A tyrosine on a helix of the target, a ClpS core domain-containing adaptor protein from Bacteroidota, is the landmark of this binding site. With a methionine and a phenylalanine it forms a hydrophobic patch bordered by acidic side chains.

Target sequence: MKPLEHLFESEEELLVEELVDQEEHDLVVFNDDVNTFDHVSKVLIKVCKHSQEQAEQCTMIIHYKGKCSVKKGSVSKLKPMCESILDAGIQASIL

Starting nanobody: QVQLQESGGGLVQPGGSLRLSCAASGTIVNKFAMGWYRQAPGKERELVASILSSGATFYAESVEGRFTISRDNVKNTLYLQMNSLKPEDTAMYYCRDFRSESWGQGTQVTVSS

Folding the sequences together gives this model.
Amino acid sequence: MKPLEHLFESEEELLVEELVDQEEHDLVVFNDDVNTFDHVSKVLIKVCKHSQEQAEQCTMIIHYKGKCSVKKGSVSKLKPMCESILDAGIQASIL
Amino acid sequence: QVQLQESGGGLVQPGGSLRLSCAASGTIVNKFAMGWYRQAPGKERELVASILSSGATFYAESVEGRFTISRDNVKNTLYLQMNSLKPEDTAMYYCRDFRSESWGQGTQVTVSS
């Protein structure tokens, strides 16, 4: 017989994780003085599937406003994108 | 390769206007993001105006409302209309295709009473 403590222990943690993952989150890219416009724009096209126009606009917003939300979605969707952007040397977070 | 030639600079009084031109070859001025930078003596280059492939424009706060970036596809030329010029606008001005890593000679703008 399986211990009942296994069921009760995980239930509140599972509910919190499901609620957080179900909320729409923002993948945000931040400005720095290291990355070129061309590099940032190309990464947004490749990783976030931006059109050229979207990537150019987001890249300018990052430059002038310090940050831009480049994709919205669940944490599970955004996490691999965020990791790819960080691997390209660009500062990013899921908020 | 992309080649850009700036022109139209000169000496102007405060409150005056100038239009800078950037003749382009090896690129098409309406296909890619382009912009104007300036560099005053002893300062770093700063981006003052941009035009994206969509036609959307962005301006540095210090020039917003006074400068207008535009392009002419027939002449393949980028422009910067500079109105209400101030002494602080004195600088060497450069146009750029944002894919390019090189800088041209620029055109000097001097605003002096």
């Amino acid at each position: 017989m399986k211990p009942l403590e296994h069921l009760f222990e995980s239930e509140e943690e599972l509910l919190v994780e499901e609620l957080v993952d179900q909320e729409e989150h923002d993948l945000v890219v931040f400005n720095d003085d290291v990355n070129t416009f061309d590099h940032v724009s190309k990464v947004l096209i490749k990783v976030c599937k931006h059109s050229q126009e979207q990537a150019e606009q987001c890249t300018m917003i990052i430059h002038y406003k310090g940050k831009c939300s480049v994709k919205k979605g669940s944490v599970s969707k955004l996490k691999p994108m965020c990791e790819s952007i960080l691997d390209a040397g660009i500062q990013a977070s899921i908020l | 390769q992309v080649q850009l030639q700036e022109s139209g600079g000169g000496l102007v009084q405060p409150g005056g206007s100038l239009r800078l031109s950037c003749a382009a070859s090896g690129t098409i001025v309406n296909k890619f993001a382009m912009g104007w930078y300036r560099q005053a003596p002893g300062k770093e280059r700063e981006l003052v105006a941009s035009i994206l492939s969509s036609g959307a424009t962005f301006y540095a706060e210090s020039v917003e409302g006074r400068f207008t970036i535009s392009r002419d596809n027939v002449k393949n030329t980028l422009y910067l209309q500079m109105n209400s010029l101030k002494p602080e606008d004195t600088a060497m001005y450069y146009c750029r295709d944002f894919r390019s890593e090189s800088w041209g000679q620029g055109t000097q703008v001097t605003v002096s009473s």

Numbering runs sequentially along each chain and follows no antibody scheme. Each variant edits the best nanobody so far, called the template. All structures and binding effects here are computed, and only experiments could confirm them.

## Variant 1: S53T

Binder S53, in CDR2, hydrogen-bonds to target E56 through both backbone and side chain. S53T keeps the hydroxyl and adds a methyl group.

The variant ranks worse and is dropped. Its pose is uncertain, so the contacts offer no explanation.

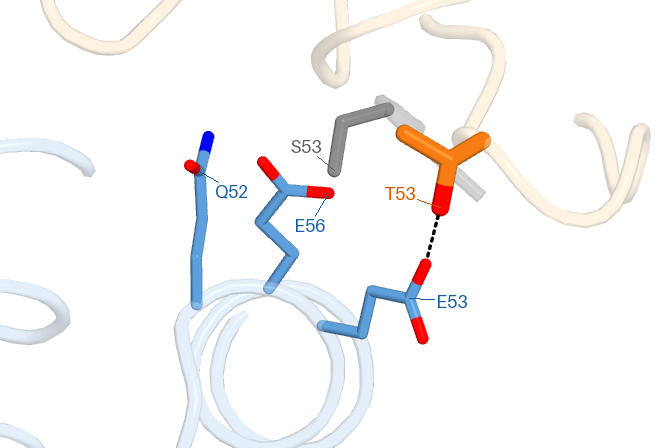
S53T beside target Q52, E53 and E56, with the old side chain in gray, the new one in orange and target residues in blue. Dashes in these pictures mark polar contacts in a single prediction; the text counts only contacts that most of the models share.

## Variant 2: A33P and F58L

A33P changes a CDR1 alanine resting against target F37 and E56. F58L changes a CDR2 phenylalanine covering target M60, I61 and Y64.

Computed binding goes up, and both edits enter the template. P33 keeps the alanine's partners, while L58 gives up I61. Target Y64 gains hydrogen bonds from the backbones of binder A49, S50 and L58 and from the S50 hydroxyl, though binder K31 loses its bond to target Q52. Proline may steady CDR1 and leucine may let Y64 approach the backbone, but this variant cannot separate their effects.

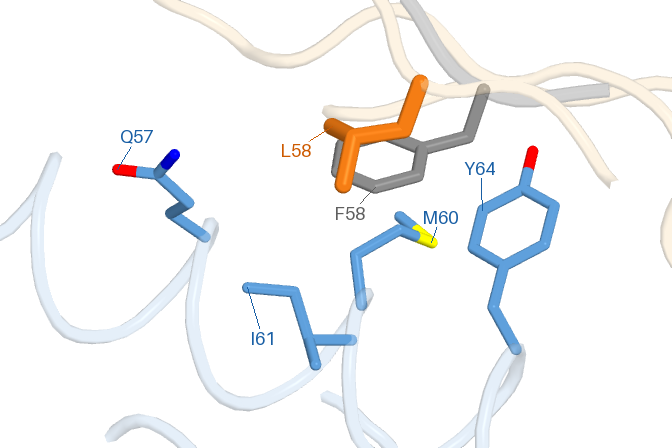
F58L with target Q57, M60, I61 and Y64.

## Variant 3: Y59R

Y59R puts arginine in place of a CDR2 tyrosine that only grazes target Y64.

The design ranks far better and becomes the template. R59 also makes only marginal contact with Y64, so the contacts do not explain the gain. A positive charge may suit this acidic target at longer range.

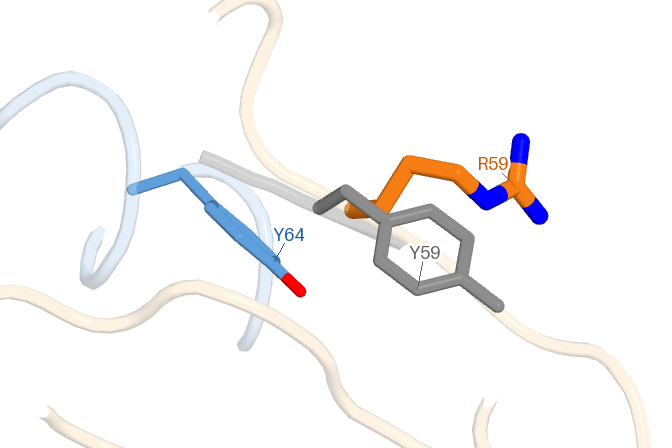
Y59R beside target Y64.

## Variant 4: S53T and A56S

S53T returns, again replacing the serine bonded to target E56. With it comes A56S, at a CDR2 alanine that just brushes target E53.

The pair ranks better and is carried forward. T53 keeps the bonds to E56, S56 hydrogen-bonds to E53, and binder F32 settles against target F37 and D38. The new hydroxyl is a plausible contributor, since S53T alone ranked worse, but the template has changed since then and neither edit is isolated.

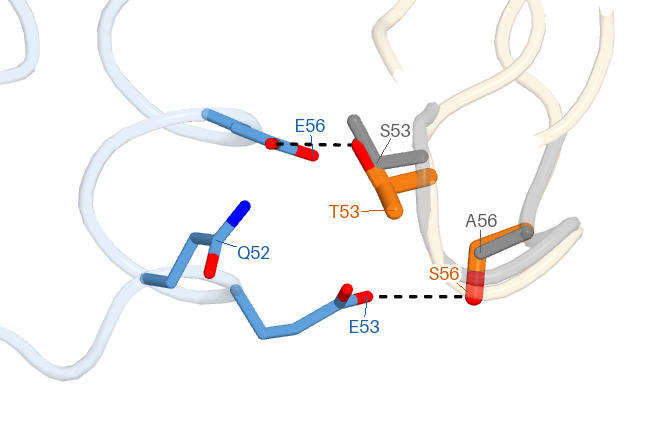
S53T and A56S with target Q52, E53 and E56.

## Variant 5: T53D and E101R

T53D replaces the threonine bonded to target E56. E101R reverses the charge of a CDR3 glutamate that touches target T36 and hydrogen-bonds to the backbone of target F37.

Computed binding goes down sharply, and the template stands. No reliable pose emerges. Aspartate probably repels E56, and arginine cannot accept a hydrogen bond as glutamate does, so either edit could be responsible.

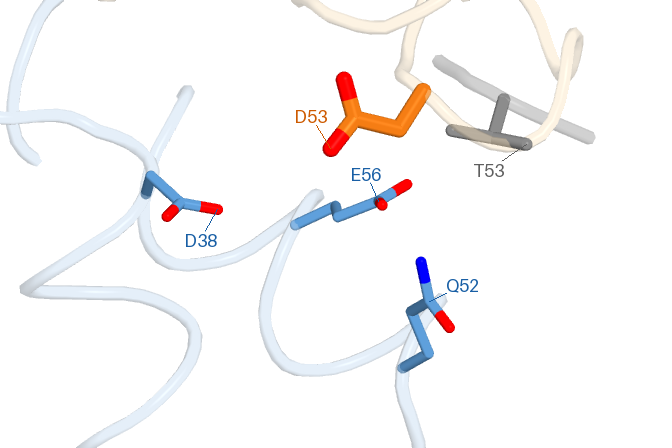
T53D with target D38, Q52 and E56.

## Variant 6: P33H

Binder P33 lies against target F37 and E56. P33H swaps its compact ring for a larger, polar one.

This variant ranks far worse, so proline stays. The nanobody cannot be placed with confidence. Histidine may crowd the site, or the loop may miss proline's restraint on the backbone.

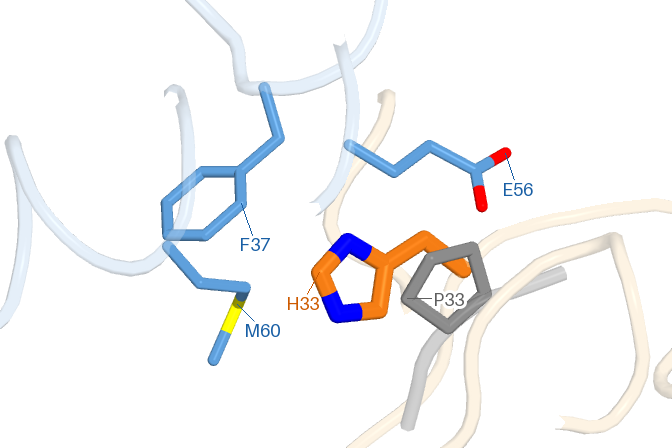
P33H among target F37, E56 and M60.

## Variant 7: R99H

R99H edits a CDR3 arginine that touches target D38 in the starting design but has no stable partner in the template.

The ranking is essentially unchanged, and the edit is not kept. H99 hydrogen-bonds to D38, but binder F32 loses its packing and binder E101 its bond to the target backbone. The gain and the losses plausibly cancel.

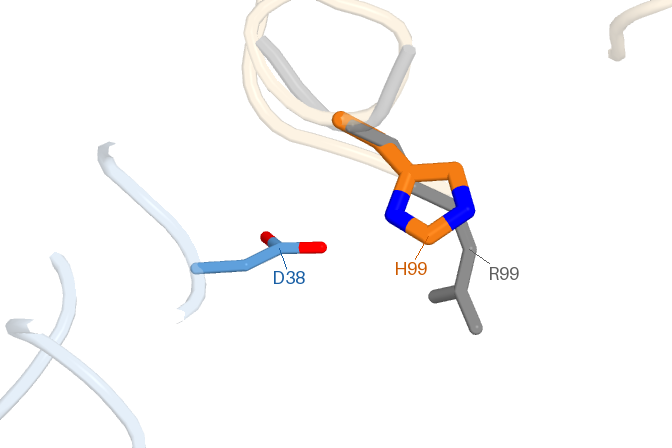
R99H beside target D38.

## Variant 8: V29I and R59Y

V29I enlarges a CDR1 valine with no lasting target contact. R59Y restores tyrosine where the arginine, in the present template, bonds through its backbone to target Y64.

Computed binding falls a long way, and both edits are discarded. The pose is unresolved. Losing arginine is the likelier cause, given variant 3, although an effect of V29I cannot be excluded.

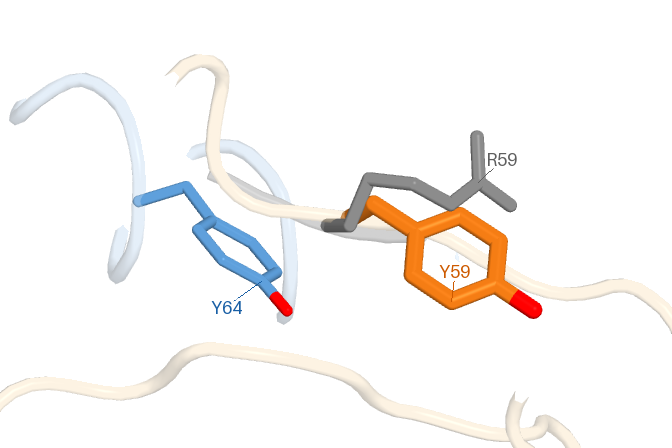
R59Y beside target Y64.

## Variant 9: T53Y and S54P

Binder T53 and S54 hydrogen-bond to target E56 and E53, respectively. T53Y and S54P put rings at both CDR2 positions.

The result ranks far worse and is set aside. There is no dependable pose to inspect. Tyrosine moves the hydroxyl far from the backbone, and proline has neither hydroxyl nor backbone NH, so each could disrupt bonding to the glutamates.

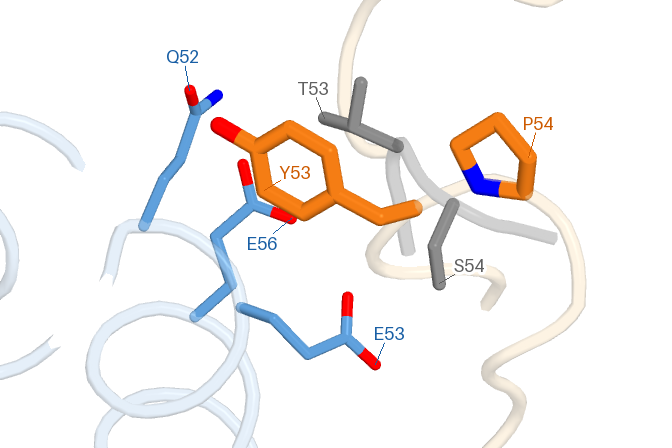
T53Y and S54P overlaid on the template's pose, with target Q52, E53 and E56.

## Variant 10: S56Y

Binder S56 donates a hydrogen bond to target E53. S56Y carries that hydroxyl out on an aromatic ring.

Computed binding goes down steeply, so serine remains. Y56 rests on target Q57 and no longer bonds to E53, while binder A49 regains a backbone bond to target Y64. The hydroxyl apparently needs a short side chain to meet the glutamate.

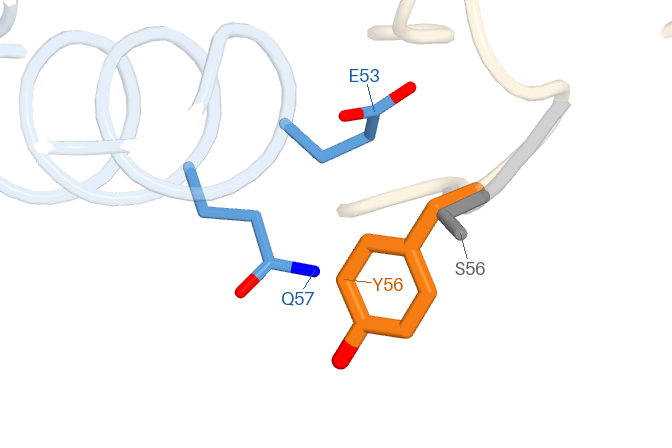
S56Y with target E53 and Q57.

## Variant 11: L58N

Binder L58 sits against target M60 and Y64, and its backbone bonds to Y64. L58N makes the side chain polar at a similar size.

The variant ranks far worse, leaving the template as it is. No clear pose is predicted. An amide is costly to remove from water and is probably a poor partner for this hydrophobic surface.

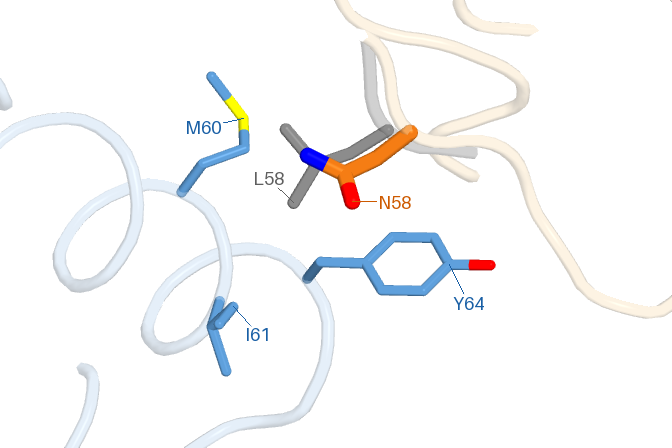
L58N with target M60, I61 and Y64.

## Variant 12: F32N and L58F

F32N removes the CDR1 ring lying on target F37 and D38. L58F returns phenylalanine to the leucine's place on target M60 and Y64.

Together they send computed binding far down, and neither is kept. N32 has no stable contact, while F58 spreads across target Q57, M60, I61 and Y64. Binder R99 gains a salt bridge to target E56, but binder S54 and S56 lose their bonds to target E53. Either edit may shift the interface, and the new contacts evidently do not compensate.

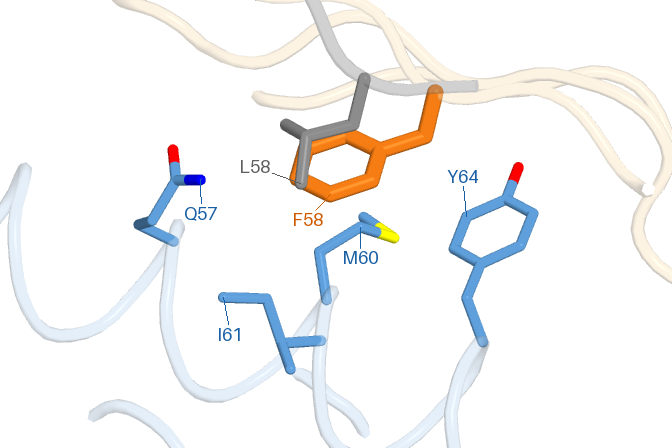
L58F with target Q57, M60, I61 and Y64.

## Variant 13: L58G

L58G removes the binder side chain that meets target M60 and Y64.

It ranks far worse, and leucine is retained. The binding geometry becomes uncertain. Glycine could still offer a backbone bond to Y64, which suggests that leucine's packing, or its lower flexibility, matters too.

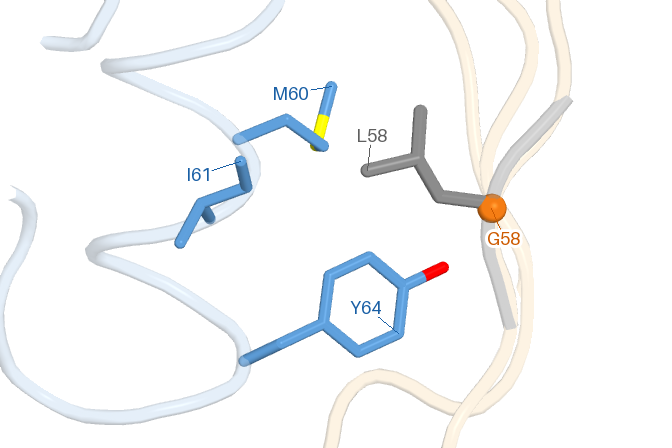
L58G overlaid on the template's pose, with target M60, I61 and Y64.

## Variant 14: F98D

In CDR3, binder F98 contacts target F37 and M60. F98D exchanges its ring for a short acid.

The drop in computed binding is large, and the edit is rejected. No convincing pose forms. Aspartate likely forfeits hydrophobic packing while bringing negative charge near target D38.

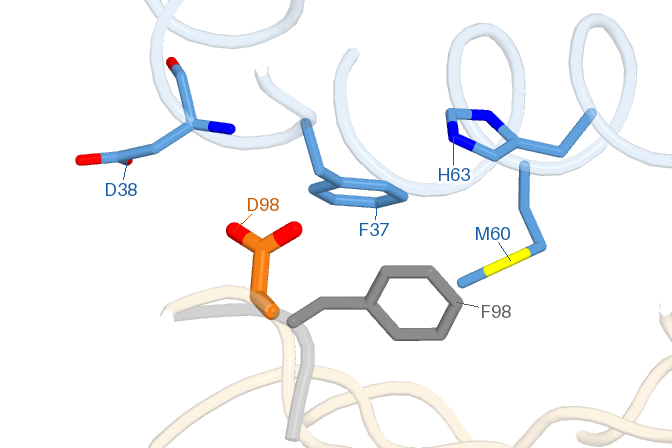
F98D overlaid on the template's pose, with target F37, D38, M60 and H63.

## Variant 15: P33A

P33A restores the starting alanine where proline touches target F37 and E56.

The reversion ranks far worse and is dropped. Its pose is uncertain, but this single edit shows that proline matters in the present template. Alanine reaches the same partners in the starting design, so backbone rigidity is the likely difference, which would also fit P33H.

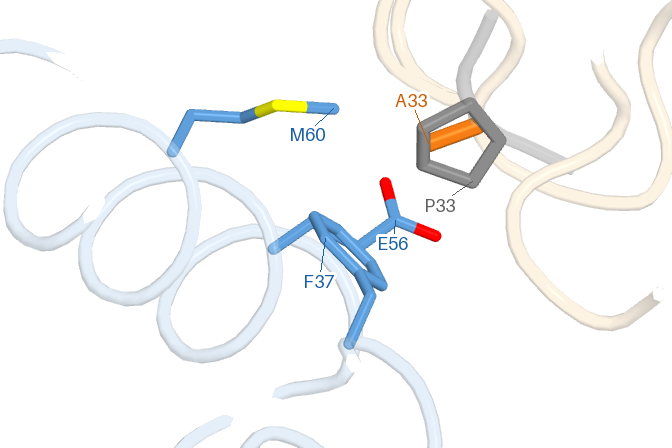
P33A among target F37, E56 and M60.

## Variant 16: T53N and F98M

T53N puts an amide where threonine bonds to target E56. F98M puts a flexible hydrophobic chain where the ring meets target F37 and M60.

Computed binding goes down heavily, and the template holds. Without a trustworthy pose or separate edits, the cause stays open. Keeping the general polarity at both positions seems insufficient, so shape may matter at one or both.

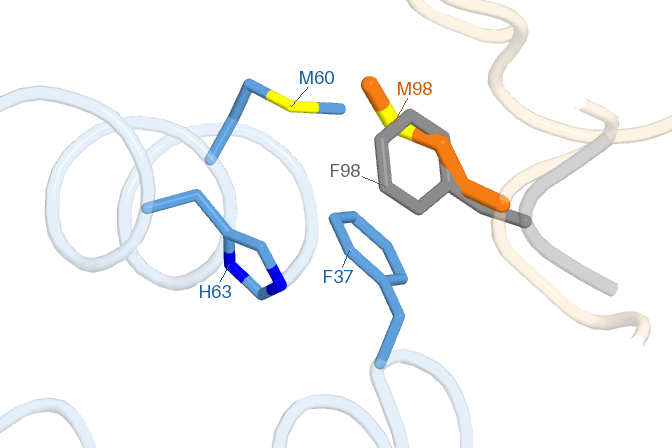
F98M with target F37, M60 and H63.

## Variant 17: S56Y and L58T

S56Y again replaces the serine bonded to target E53, while L58T shortens the leucine on target M60 and Y64 and adds a hydroxyl.

This combination ranks far worse and is not adopted. Its placement on the target is unclear. S56Y alone already brings a large loss, so threonine's own effect cannot be judged.

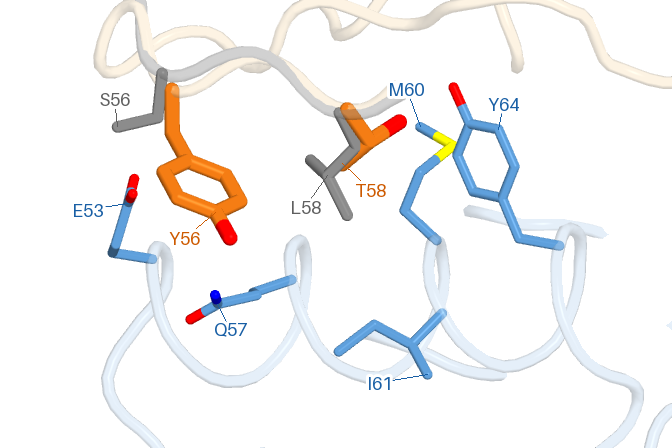
L58T and S56Y overlaid on the template's pose, with target E53, Q57, M60, I61 and Y64.

## Variant 18: R96H

R96H changes an arginine at the base of CDR3 that has no persistent target contact.

Computed binding goes up, and H96 joins the template. Histidine makes no steady contact either, leaving the gain unexplained by the interface. It may act indirectly on the loop carrying binder F98 and E101.

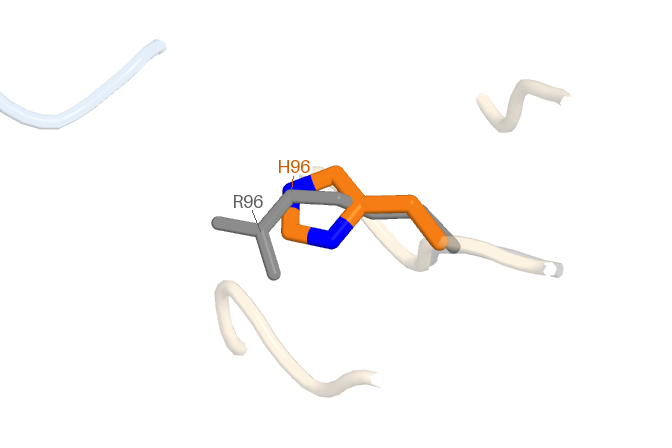
R96H, with no target residue near enough to be drawn.

## Variant 19: S54N

Binder S54 hydrogen-bonds to target E53. S54N replaces its hydroxyl with a longer amide.

The variant ranks about level with the template, which keeps serine. N54 touches E53 without the hydrogen bond, and binder R59 loses its backbone bond to target Y64. These bonds may contribute little, or the new packing may offset their loss.

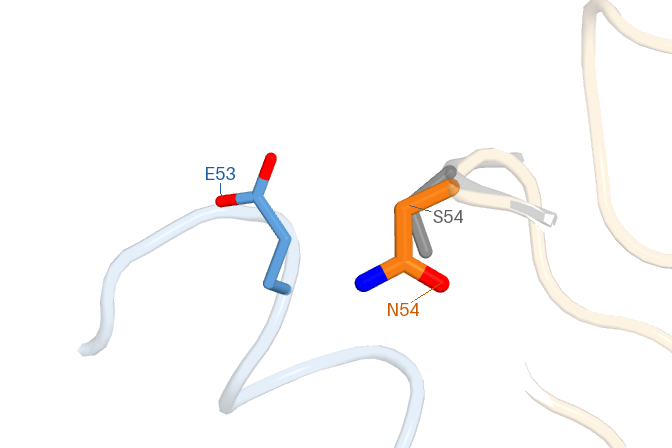
S54N beside target E53.

## The resulting design and what the target favors

Variant 18 is the best design overall and ranks far better than the start, with a confidently predicted interface. It carries A33P, S53T, A56S, F58L, Y59R and R96H.

Final sequence: QVQLQESGGGLVQPGGSLRLSCAASGTIVNKFPMGWYRQAPGKERELVASILTSGSTLRAESVEGRFTISRDNVKNTLYLQMNSLKPEDTAMYYCHDFRSESWGQGTQVTVSS

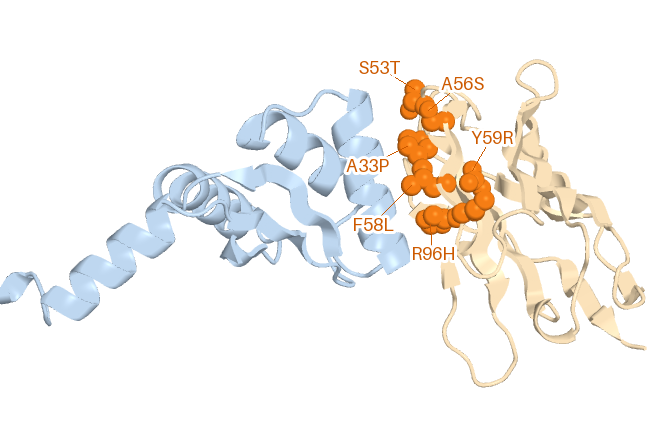
The whole final complex, with the target in pale blue, the binder in pale orange and side chains that differ from the start as orange spheres.

The predictions favor hydrophobic cover for target F37, M60 and Y64. Binder F32, P33 and F98 gather on F37, while binder L52, L58 and F98 meet M60. Single edits support proline at 33, leucine at 58 and phenylalanine over an acid at 98. Target Y64 also takes hydrogen bonds from binder S50 and the CDR2 backbone, with framework L47 and A60 packed alongside.

For target E53 and E56, the predictions favor small hydrogen-bonding side chains at binder positions 53, 54 and 56, with asparagine tolerated at 54. They also prefer arginine at binder position 59 and histidine at 96, for reasons the contacts do not reveal.

The computed results argue against bulk at binder position 56, asparagine or glycine at 58, replacing P33, and an acid at 98. Paired edits suggest, less firmly, avoiding acidic or bulky residues at 53 and preserving binder F32 and E101.